Interviewer: This site is a helical surface where leucines and alanines lie among acidic and basic side chains, so a binder has to cover greasy patches without stranding charges. The target is a DUF465 domain-containing protein from Alphaproteobacteria, and the binder is a nanobody, numbered sequentially rather than by an antibody scheme.

The target sequence is: MNARSDISMKTDEVLRVELEVFRREHADLDAAISALQERSAADQLTLQRLKKQKLLLKDKIAQIEDRLTPDIIA

The starting nanobody is: DVQLVESGGGLVQPGGSLRLSCAYSGSSARIIMMDWYRQAPGKERELVAGIIILAPGFADSTNYADSVKGRFTISRDSAKNTVYLQMNSLKPEDTAVYYCNALALSGGELYNYWGQGTQVTVSS

Computed backbone of the complex, before any changes:
């Protein structure tokens, strides 16, 4: 039986924990991208890979936030 | 302050397989990505394969040199803090010292950490 990572199979308590982890990971990716861009010989392939990963993580964060919207707004 | 320990190298016949391991330990630095490099005698160190550690399970988290695509697979086990390089269909040209590298974020700055290397020899 495959373990599911779909947000529909998780409780709000689990999703809130994951959201904080993902927000931290997104911030870390952002900092890594910024630091690489400051280097004079920045590897453009590495930059593109990190930027793509950051976008994928941003999409995941948005999905969780949409699920949790009533709790966040209250 | 991140420490990397490679293992799994050795002597193997052409067409054989090896699995290299890179265990990472140390400080609270956030590992962003981990790469395998290799260096053959008289040649420059070259990138073999890489994997982005943050946000696992998203597409295109791995990267390979053209010379190893289809033969080598990089993977991770986050529970063991270990990255693997599965090397199949080995050729004499794969003979080299293989090095693990980690790009880590600590205190808003990036650091590269290197292991000591593990020898892979492909010979009949």
């Amino acid at each position: 039986m495959n373990a599911r990572s779909d947000i529909s199979m998780k409780t709000d308590e689990v999703l809130r924990v994951e959201l904080e982890v993902f927000r931290r990971e997104h911030a870390d990716l952002d900092a890594a991208i910024s630091a690489l861009q400051e280097r004079s010989a920045a590897d453009q392939l590495t930059l593109q890979r990190l930027k793509k990963q950051k976008l994928l993580l941003k999409d995941k964060i948005a999905q969780i936030e949409d699920r949790l919207t009533p709790d966040i707004i209250a | 302050d991140v420490q990397l320990v490679e293992s799994g190298g050795g002597l193997v016949q052409p067409g054989g397989s090896l699995r290299l391991s890179c265990a990472y330990s140390g400080s609270s630095a956030r590992i962003i990505m981990m790469d395998w490099y290799r260096q053959a005698p008289g040649k420059e160190r070259e990138l073999v394969a890489g994997i982005i550690i943050l946000a696992p399970g998203f597409a295109d988290s791995t990267n390979y040199a053209d010379s190893v695509k289809g033969r080598f697979t990089i993977s991770r086990d986050s529970a063991k803090n270990t990255v693997y390089l599965q090397m199949n269909s080995l050729k004499p040209e794969d003979t080299a010292v293989y090095y693990c590298n980690a790009l880590a974020l600590s205190g808003g700055e990036l650091y590269n950490y290197w292991g000591q290397g593990t020898q892979v020899t492909v010979s009949s």

How far can we trust the comparisons?

Designer: Every structure and binding effect is computed rather than measured, and may be mistaken. Mutations are always in the binder, and each candidate is compared with the parent sequence, the best design so far.

Interviewer: Take I52V with A55G, in CDR2. I52 rests on target R49 and Q53, while A55 touches L57 and hydrogen-bonds to Q53 through its backbone. Gain, loss or wash?

Designer: A predicted wash. V52 meets target L50 and Q53, G55 bonds to E25, and binder D60 loses its salt bridge to target K52. The trades may cancel, and the parent stays.

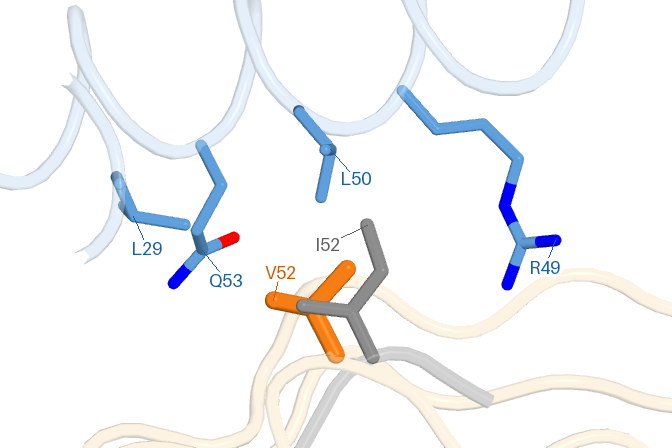
I52V near target R49, L50 and Q53, with the old side chain gray, the new one orange and target residues blue. These views use one predicted model apiece and draw its polar contacts as dashes; some don't hold up in repeat predictions, and the text doesn't count them.

Interviewer: I32 in CDR1 lies against target A32 and L50, and L105 in CDR3 against D28 and A31. How does I32Q with L105F compare?

Designer: It closely matches the parent in predicted affinity and is not kept. Q32 moves to target D28, while F105 covers A31 and A32, perhaps making up for lost hydrophobic contact.

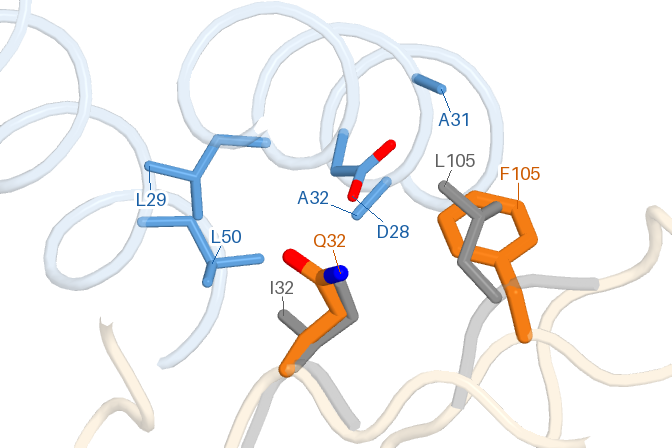
I32Q and L105F near target D28, A31, A32 and L50.

Interviewer: How does I52Q with L54N stack up? I52 contacts target R49 and Q53, and L54 contacts E25 and L29.

Designer: Roughly level in the prediction, so the parent stands. Q52 keeps target R49, N54 meets Q53, and binder R30 loses its salt bridge to target D28. These partly polar surroundings seem to tolerate amides.

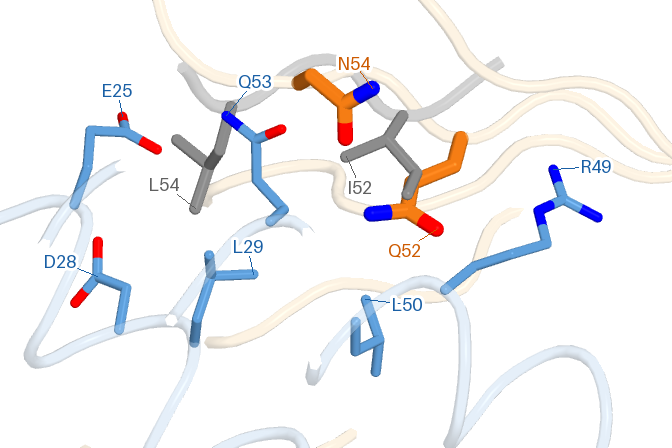
I52Q and L54N near target E25, L29, R49 and Q53.

Interviewer: Quick check on G50N with F58Y, in CDR2. G50 grazes target R49, and F58 lies on L56, L57 and K60. Gain or loss?

Designer: A predicted loss. No reliable pose emerges, so contacts cannot explain it. Crowding at position 50 or a poorly placed tyrosine hydroxyl are only guesses.

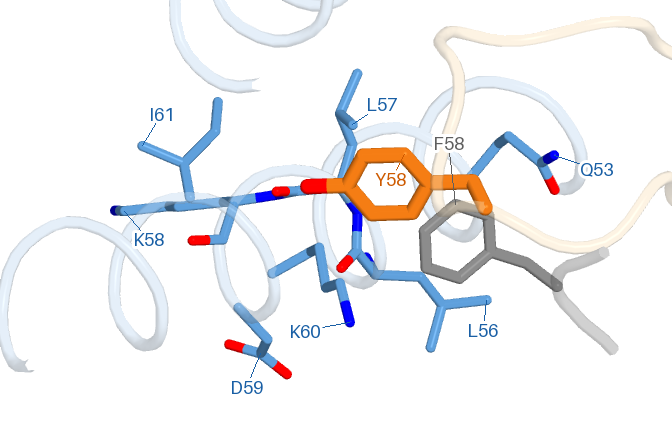
F58Y near target L56, L57 and K60, with the variant laid onto the parent's pose.

Interviewer: R30 in CDR1 pairs with target D28 but sits near the like-charged R24, and G108 in CDR3 has no lasting contact. How does R30K with G108K compare?

Designer: It outperforms the parent in predicted affinity and replaces it. K30 keeps the salt bridge and also lies against target D28, though R24 remains close. K108 only brushes A35. Lysine may fit the acid better, but the mutations' effects cannot be separated.

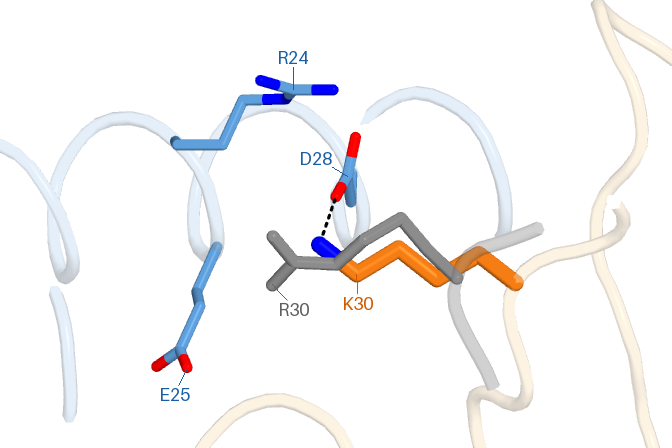
R30K near target R24, E25 and D28.

Interviewer: Where does M33I with L110V land? M33 in CDR1 touches target T46 and R49. L110 in CDR3 covers A32, A35 and L36, with a backbone bond to R39.

Designer: Ahead in predicted binding, and both carry forward. I33 contacts target R49 and L50, and V110 retains the leucine's contacts. Binder L103 gains target L36, while binder N63 and N112 hydrogen-bond to target R49 and R39 respectively. Compact branched side chains may let their neighbors settle closer.

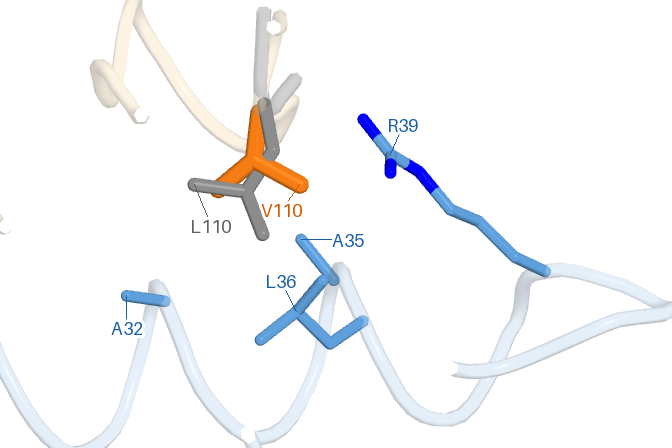
L110V near target A32, A35, L36 and R39.

Interviewer: A55 now touches target E25 and bonds to Q53, while F58 contacts R4, L56, L57 and K60. A55G with F58L: gain, loss or wash?

Designer: A computed wash, leaving the parent in place. G55 bonds through its backbone to target E25, and L58 finds no stable partner. The aromatic ring may contribute less than its contacts suggest.

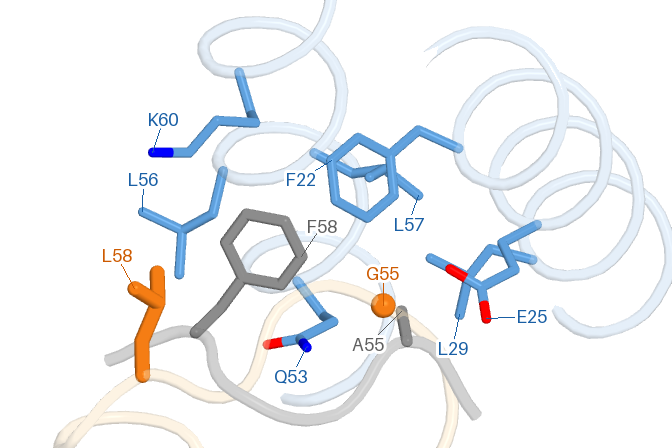
F58L and A55G near target E25, Q53, L56, L57 and K60.

Interviewer: How does P56D with L105Y compare? P56 in CDR2 makes a backbone bond to target R4, and L105 sits on D28 and A31.

Designer: It falls far short in predicted affinity. Yet D56 adds a salt bridge to target R4, and Y105 covers A31, A32 and A35, so the contacts do not explain it. Losing proline's rigidity or burying a hydroxyl could be costly.

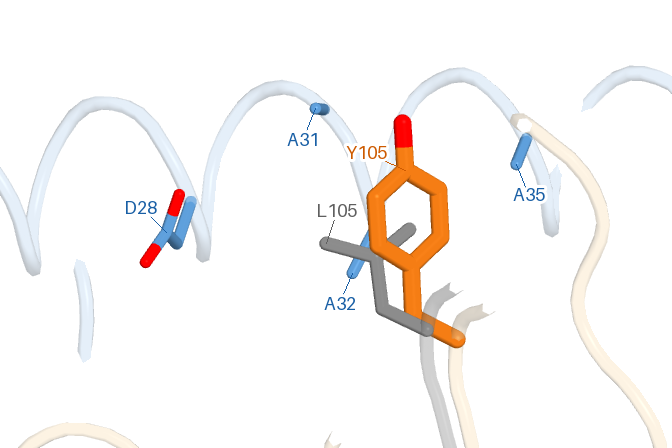
L105Y near target D28, A31, A32 and A35.

Interviewer: And how does I52V with L103V stack up? I52 touches target R49 and Q53, and L103 in CDR3 touches L36.

Designer: Far behind in the prediction. V52 contacts only target L50, V103 loses its hold, and binder N112's bond to target R39 disappears. Since I52V was tolerated in another pairing, I suspect valine at 103 is too short.

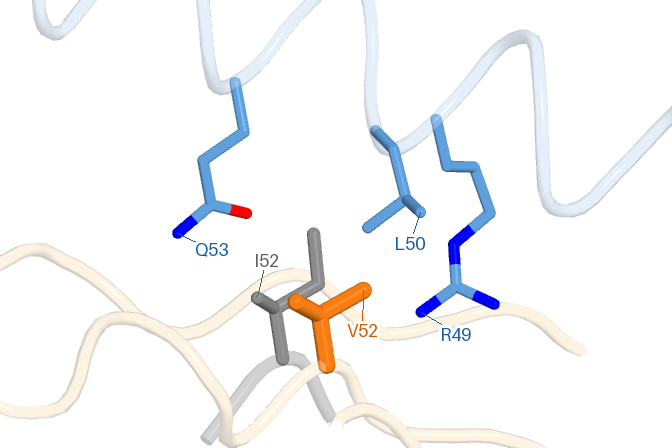
I52V near target R49, L50 and Q53.

Interviewer: A55 has its contacts with target E25 and Q53, and G57 in CDR2 skims N2 and R4. Is A55V with G57D a gain, loss or wash?

Designer: A predicted loss. V55 meets target L29 instead of its former partners, and D57 has no regular contact. This loop may need small residues to hold its shape.

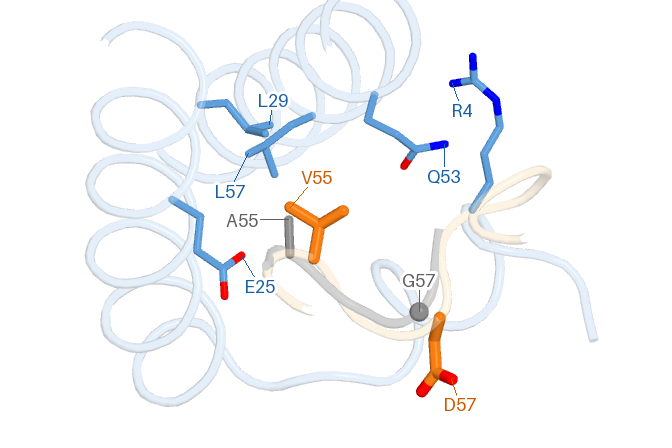
A55V and G57D near target R4, E25, L29 and Q53.

Interviewer: How does A59V with L103R compare? A59 in CDR2 grazes target Q53 and L56, and L103 rests on L36.

Designer: Its predicted affinity is far below the parent's. V59 makes no lasting contact. R103 leaves target L36 for a salt bridge with D43 and a hydrogen bond to T46, while binder I32, I33 and N112 lose contacts. Polar bonds apparently cannot replace that hydrophobic fit, though A59V may share the blame.

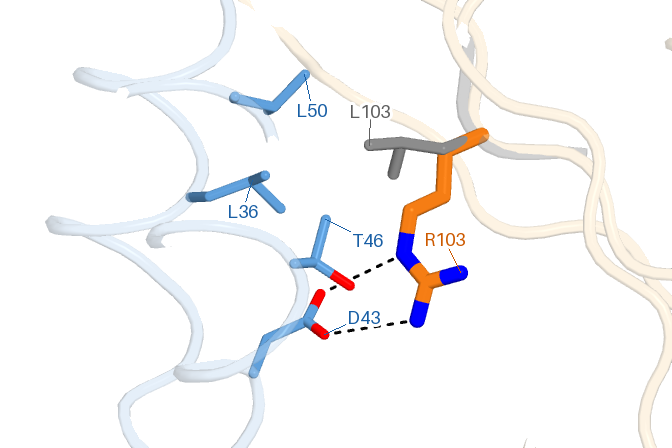
L103R near target L36, D43 and T46.

Interviewer: In CDR3, E109 brushes target A35, and V110 covers A32, A35 and L36 while bonding to R39. Where does E109D with V110K land?

Designer: Far behind in predicted binding, with no trustworthy pose to inspect. Lysine would plausibly put a charge on a nonpolar patch, close to the positive target R39.

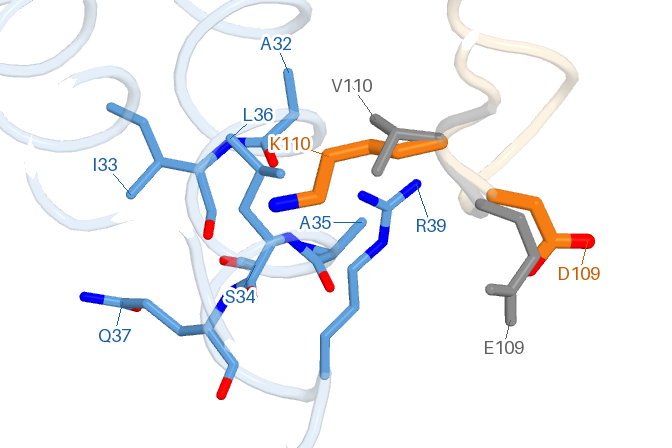
V110K and E109D near target A32, A35, L36 and R39, with the variant laid onto the parent's pose.

Interviewer: Quick check on F58L with N112Y. F58 contacts target R4, L56, L57 and K60, and N112 in CDR3 hydrogen-bonds to R39. Gain, loss or wash?

Designer: A predicted gain, making this the parent sequence. L58 settles on target F22, E25 and L57. Y112 lies against L36 and R39 and hydrogen-bonds to D43, and binder K30 adds a salt bridge to target E25. Tyrosine suits this mixed surface, offering both a ring and a hydroxyl, although neither mutation is isolated.

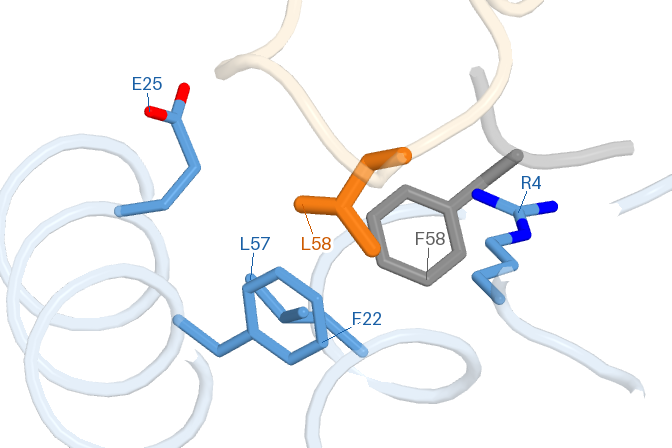
F58L near target F22, E25 and L57, with the old binder laid onto the new pose.

Interviewer: How does L54R with Y112V compare? L54 now touches target E25 and Q53, and Y112 spans L36, R39 and D43.

Designer: It falls short in predicted affinity. R54 pairs with target E25, but binder K30 loses that partner. V112 hardly reaches target R39, and binder V110 loses its bond there. One salt bridge seems merely to displace another while the tyrosine's contribution disappears.

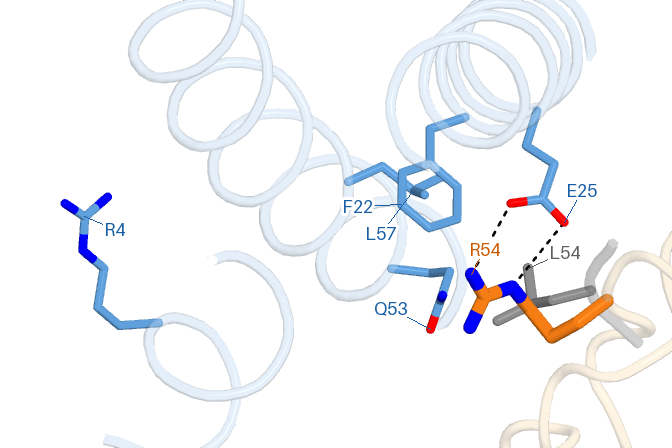
L54R near target E25 and Q53.

Interviewer: How does G57D with Y112L stack up? G57 grazes target F22, and Y112 holds L36, R39 and D43.

Designer: Behind, by the prediction. Neither new residue engages the target consistently. Hydrophobicity alone looks insufficient at 112, though G57D also appeared in an earlier losing candidate.

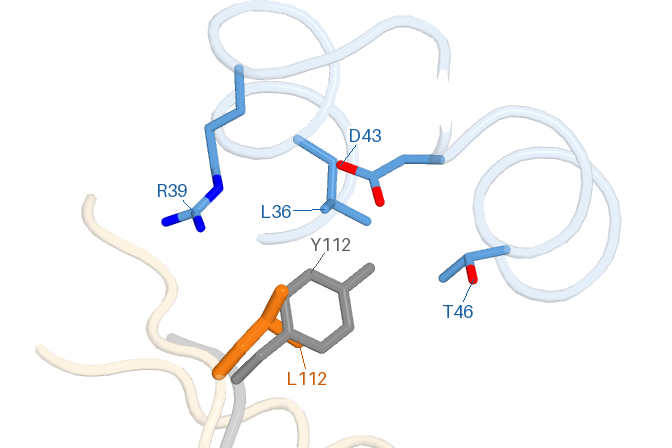
Y112L near target L36, R39 and D43.

Interviewer: I32 now only skims target L29 and L50, while L105 rests on D28 and A31. I32V with L105D: gain, loss or wash?

Designer: A computed loss. V32 gains contact with target A32 and L50, but D105 touches only A32, and binder L103 loses target L36. An acid near target D28 probably suffers repulsion.

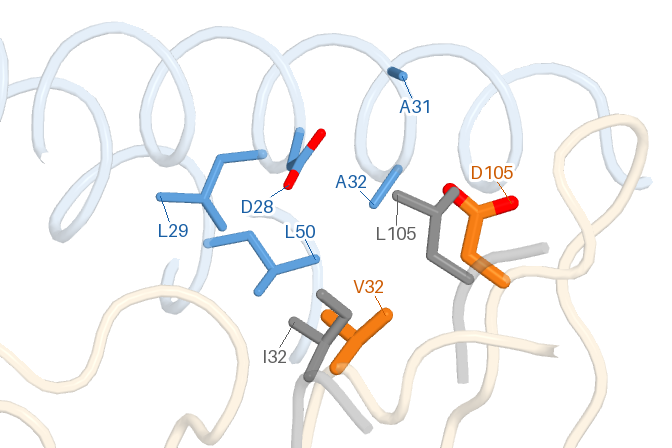
L105D and I32V near target D28, A31, A32 and L50.

Interviewer: How does G50F with V110P compare? G50 brushes target R49, and V110 covers A32, A35 and L36, its backbone bonded to R39.

Designer: It falls far short in predicted affinity, and the pose shifts. F50 reaches target T46, P110 loses contact, and binder D35 loses its salt bridge to target R49. The ring may wedge the partners apart, while proline restricts the backbone and lacks an amide hydrogen.

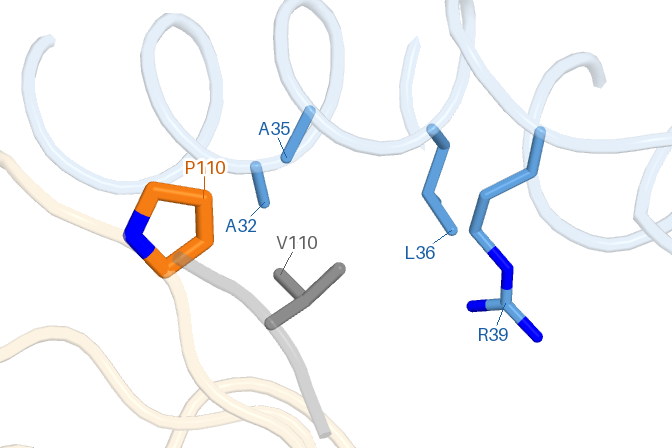
V110P near target A32, A35, L36 and R39.

Interviewer: Where does L54I with P56S land? L54 contacts target E25 and Q53, and P56 lightly touches F22.

Designer: Behind in predicted binding. I54 contacts target E25, D28 and L29, and S56 hydrogen-bonds to E25. However, binder K30 loses target E25, and binder L58 loses target F22. Removing proline may again loosen the loop.

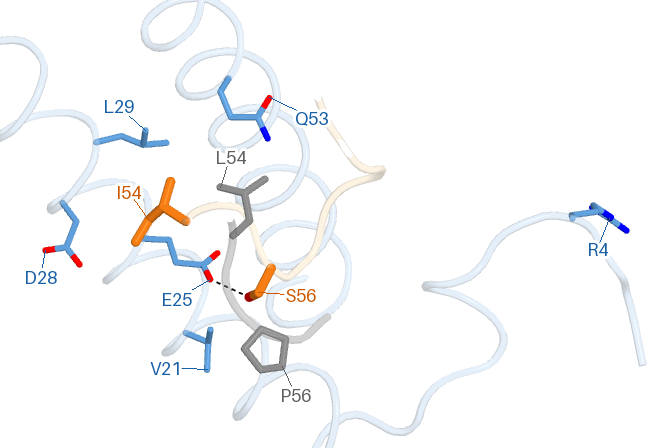
L54I and P56S near target E25, D28, L29 and Q53.

Interviewer: In CDR1, A29 has no regular partner and I32 skims target L29 and L50. A29S with I32L: gain, loss or wash?

Designer: A predicted wash, so the parent stays. S29 remains unengaged, L32 just brushes target D28 and A32, and binder L105 gains target A32. Both positions seem peripheral here.

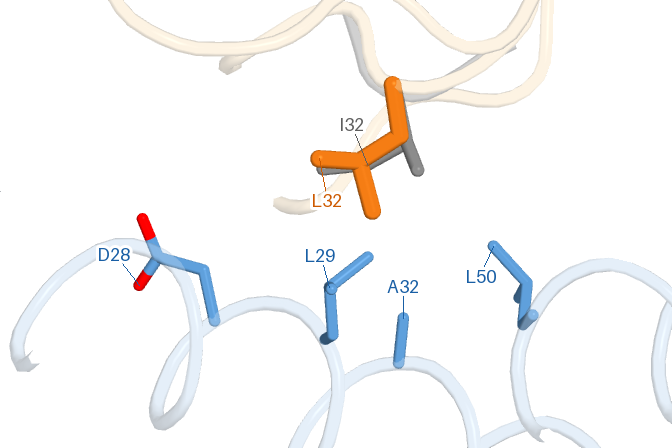
I32L near target D28, L29, A32 and L50.

Interviewer: Which design comes out best overall?

Designer: The one carrying R30K, M33I, F58L, G108K, L110V and N112Y. It is predicted to bind far better than the starting nanobody, with a confidently modelled interface.

Its sequence is: DVQLVESGGGLVQPGGSLRLSCAYSGSSAKIIIMDWYRQAPGKERELVAGIIILAPGLADSTNYADSVKGRFTISRDSAKNTVYLQMNSLKPEDTAVYYCNALALSGKEVYYYWGQGTQVTVSS

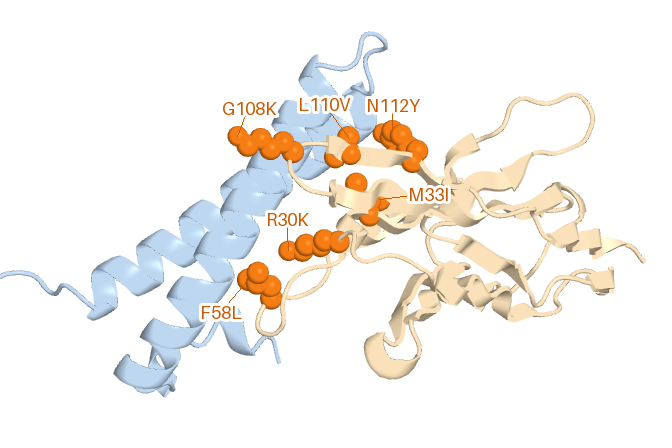
The final complex, with the target pale blue, the binder pale orange and side chains that differ from the start as orange spheres.

Interviewer: What does this target want from a binder?

Designer: The predictions favor nonpolar CDR3 side chains along the helix: binder L103 on target L36, L105 on D28 and A31, and a compact V110 over A32, A35 and L36, with its backbone bonded to R39. At binder position 112 they favor tyrosine, which covers target L36 and R39 and reaches D43.

Elsewhere, they favor lysine at binder position 30 to pair with target E25 and D28. Target R49 is held by binder D35 and N63, with I33 and I52 against it, while binder L54 and L58 cover the stretch around target F22, E25, Q53 and L57. Binder positions 32 and 52 appear to tolerate some variation.

Because mutations come in pairs, individual blame is uncertain. Still, the predictions argue against charges at binder positions 103, 105 and 110, shortening 103, proline at 110, and aliphatic replacements for Y112. In CDR2 they favor keeping G50, P56 and G57. A new salt bridge is no assurance of better predicted binding, especially when it displaces hydrophobic packing or an existing ion pair.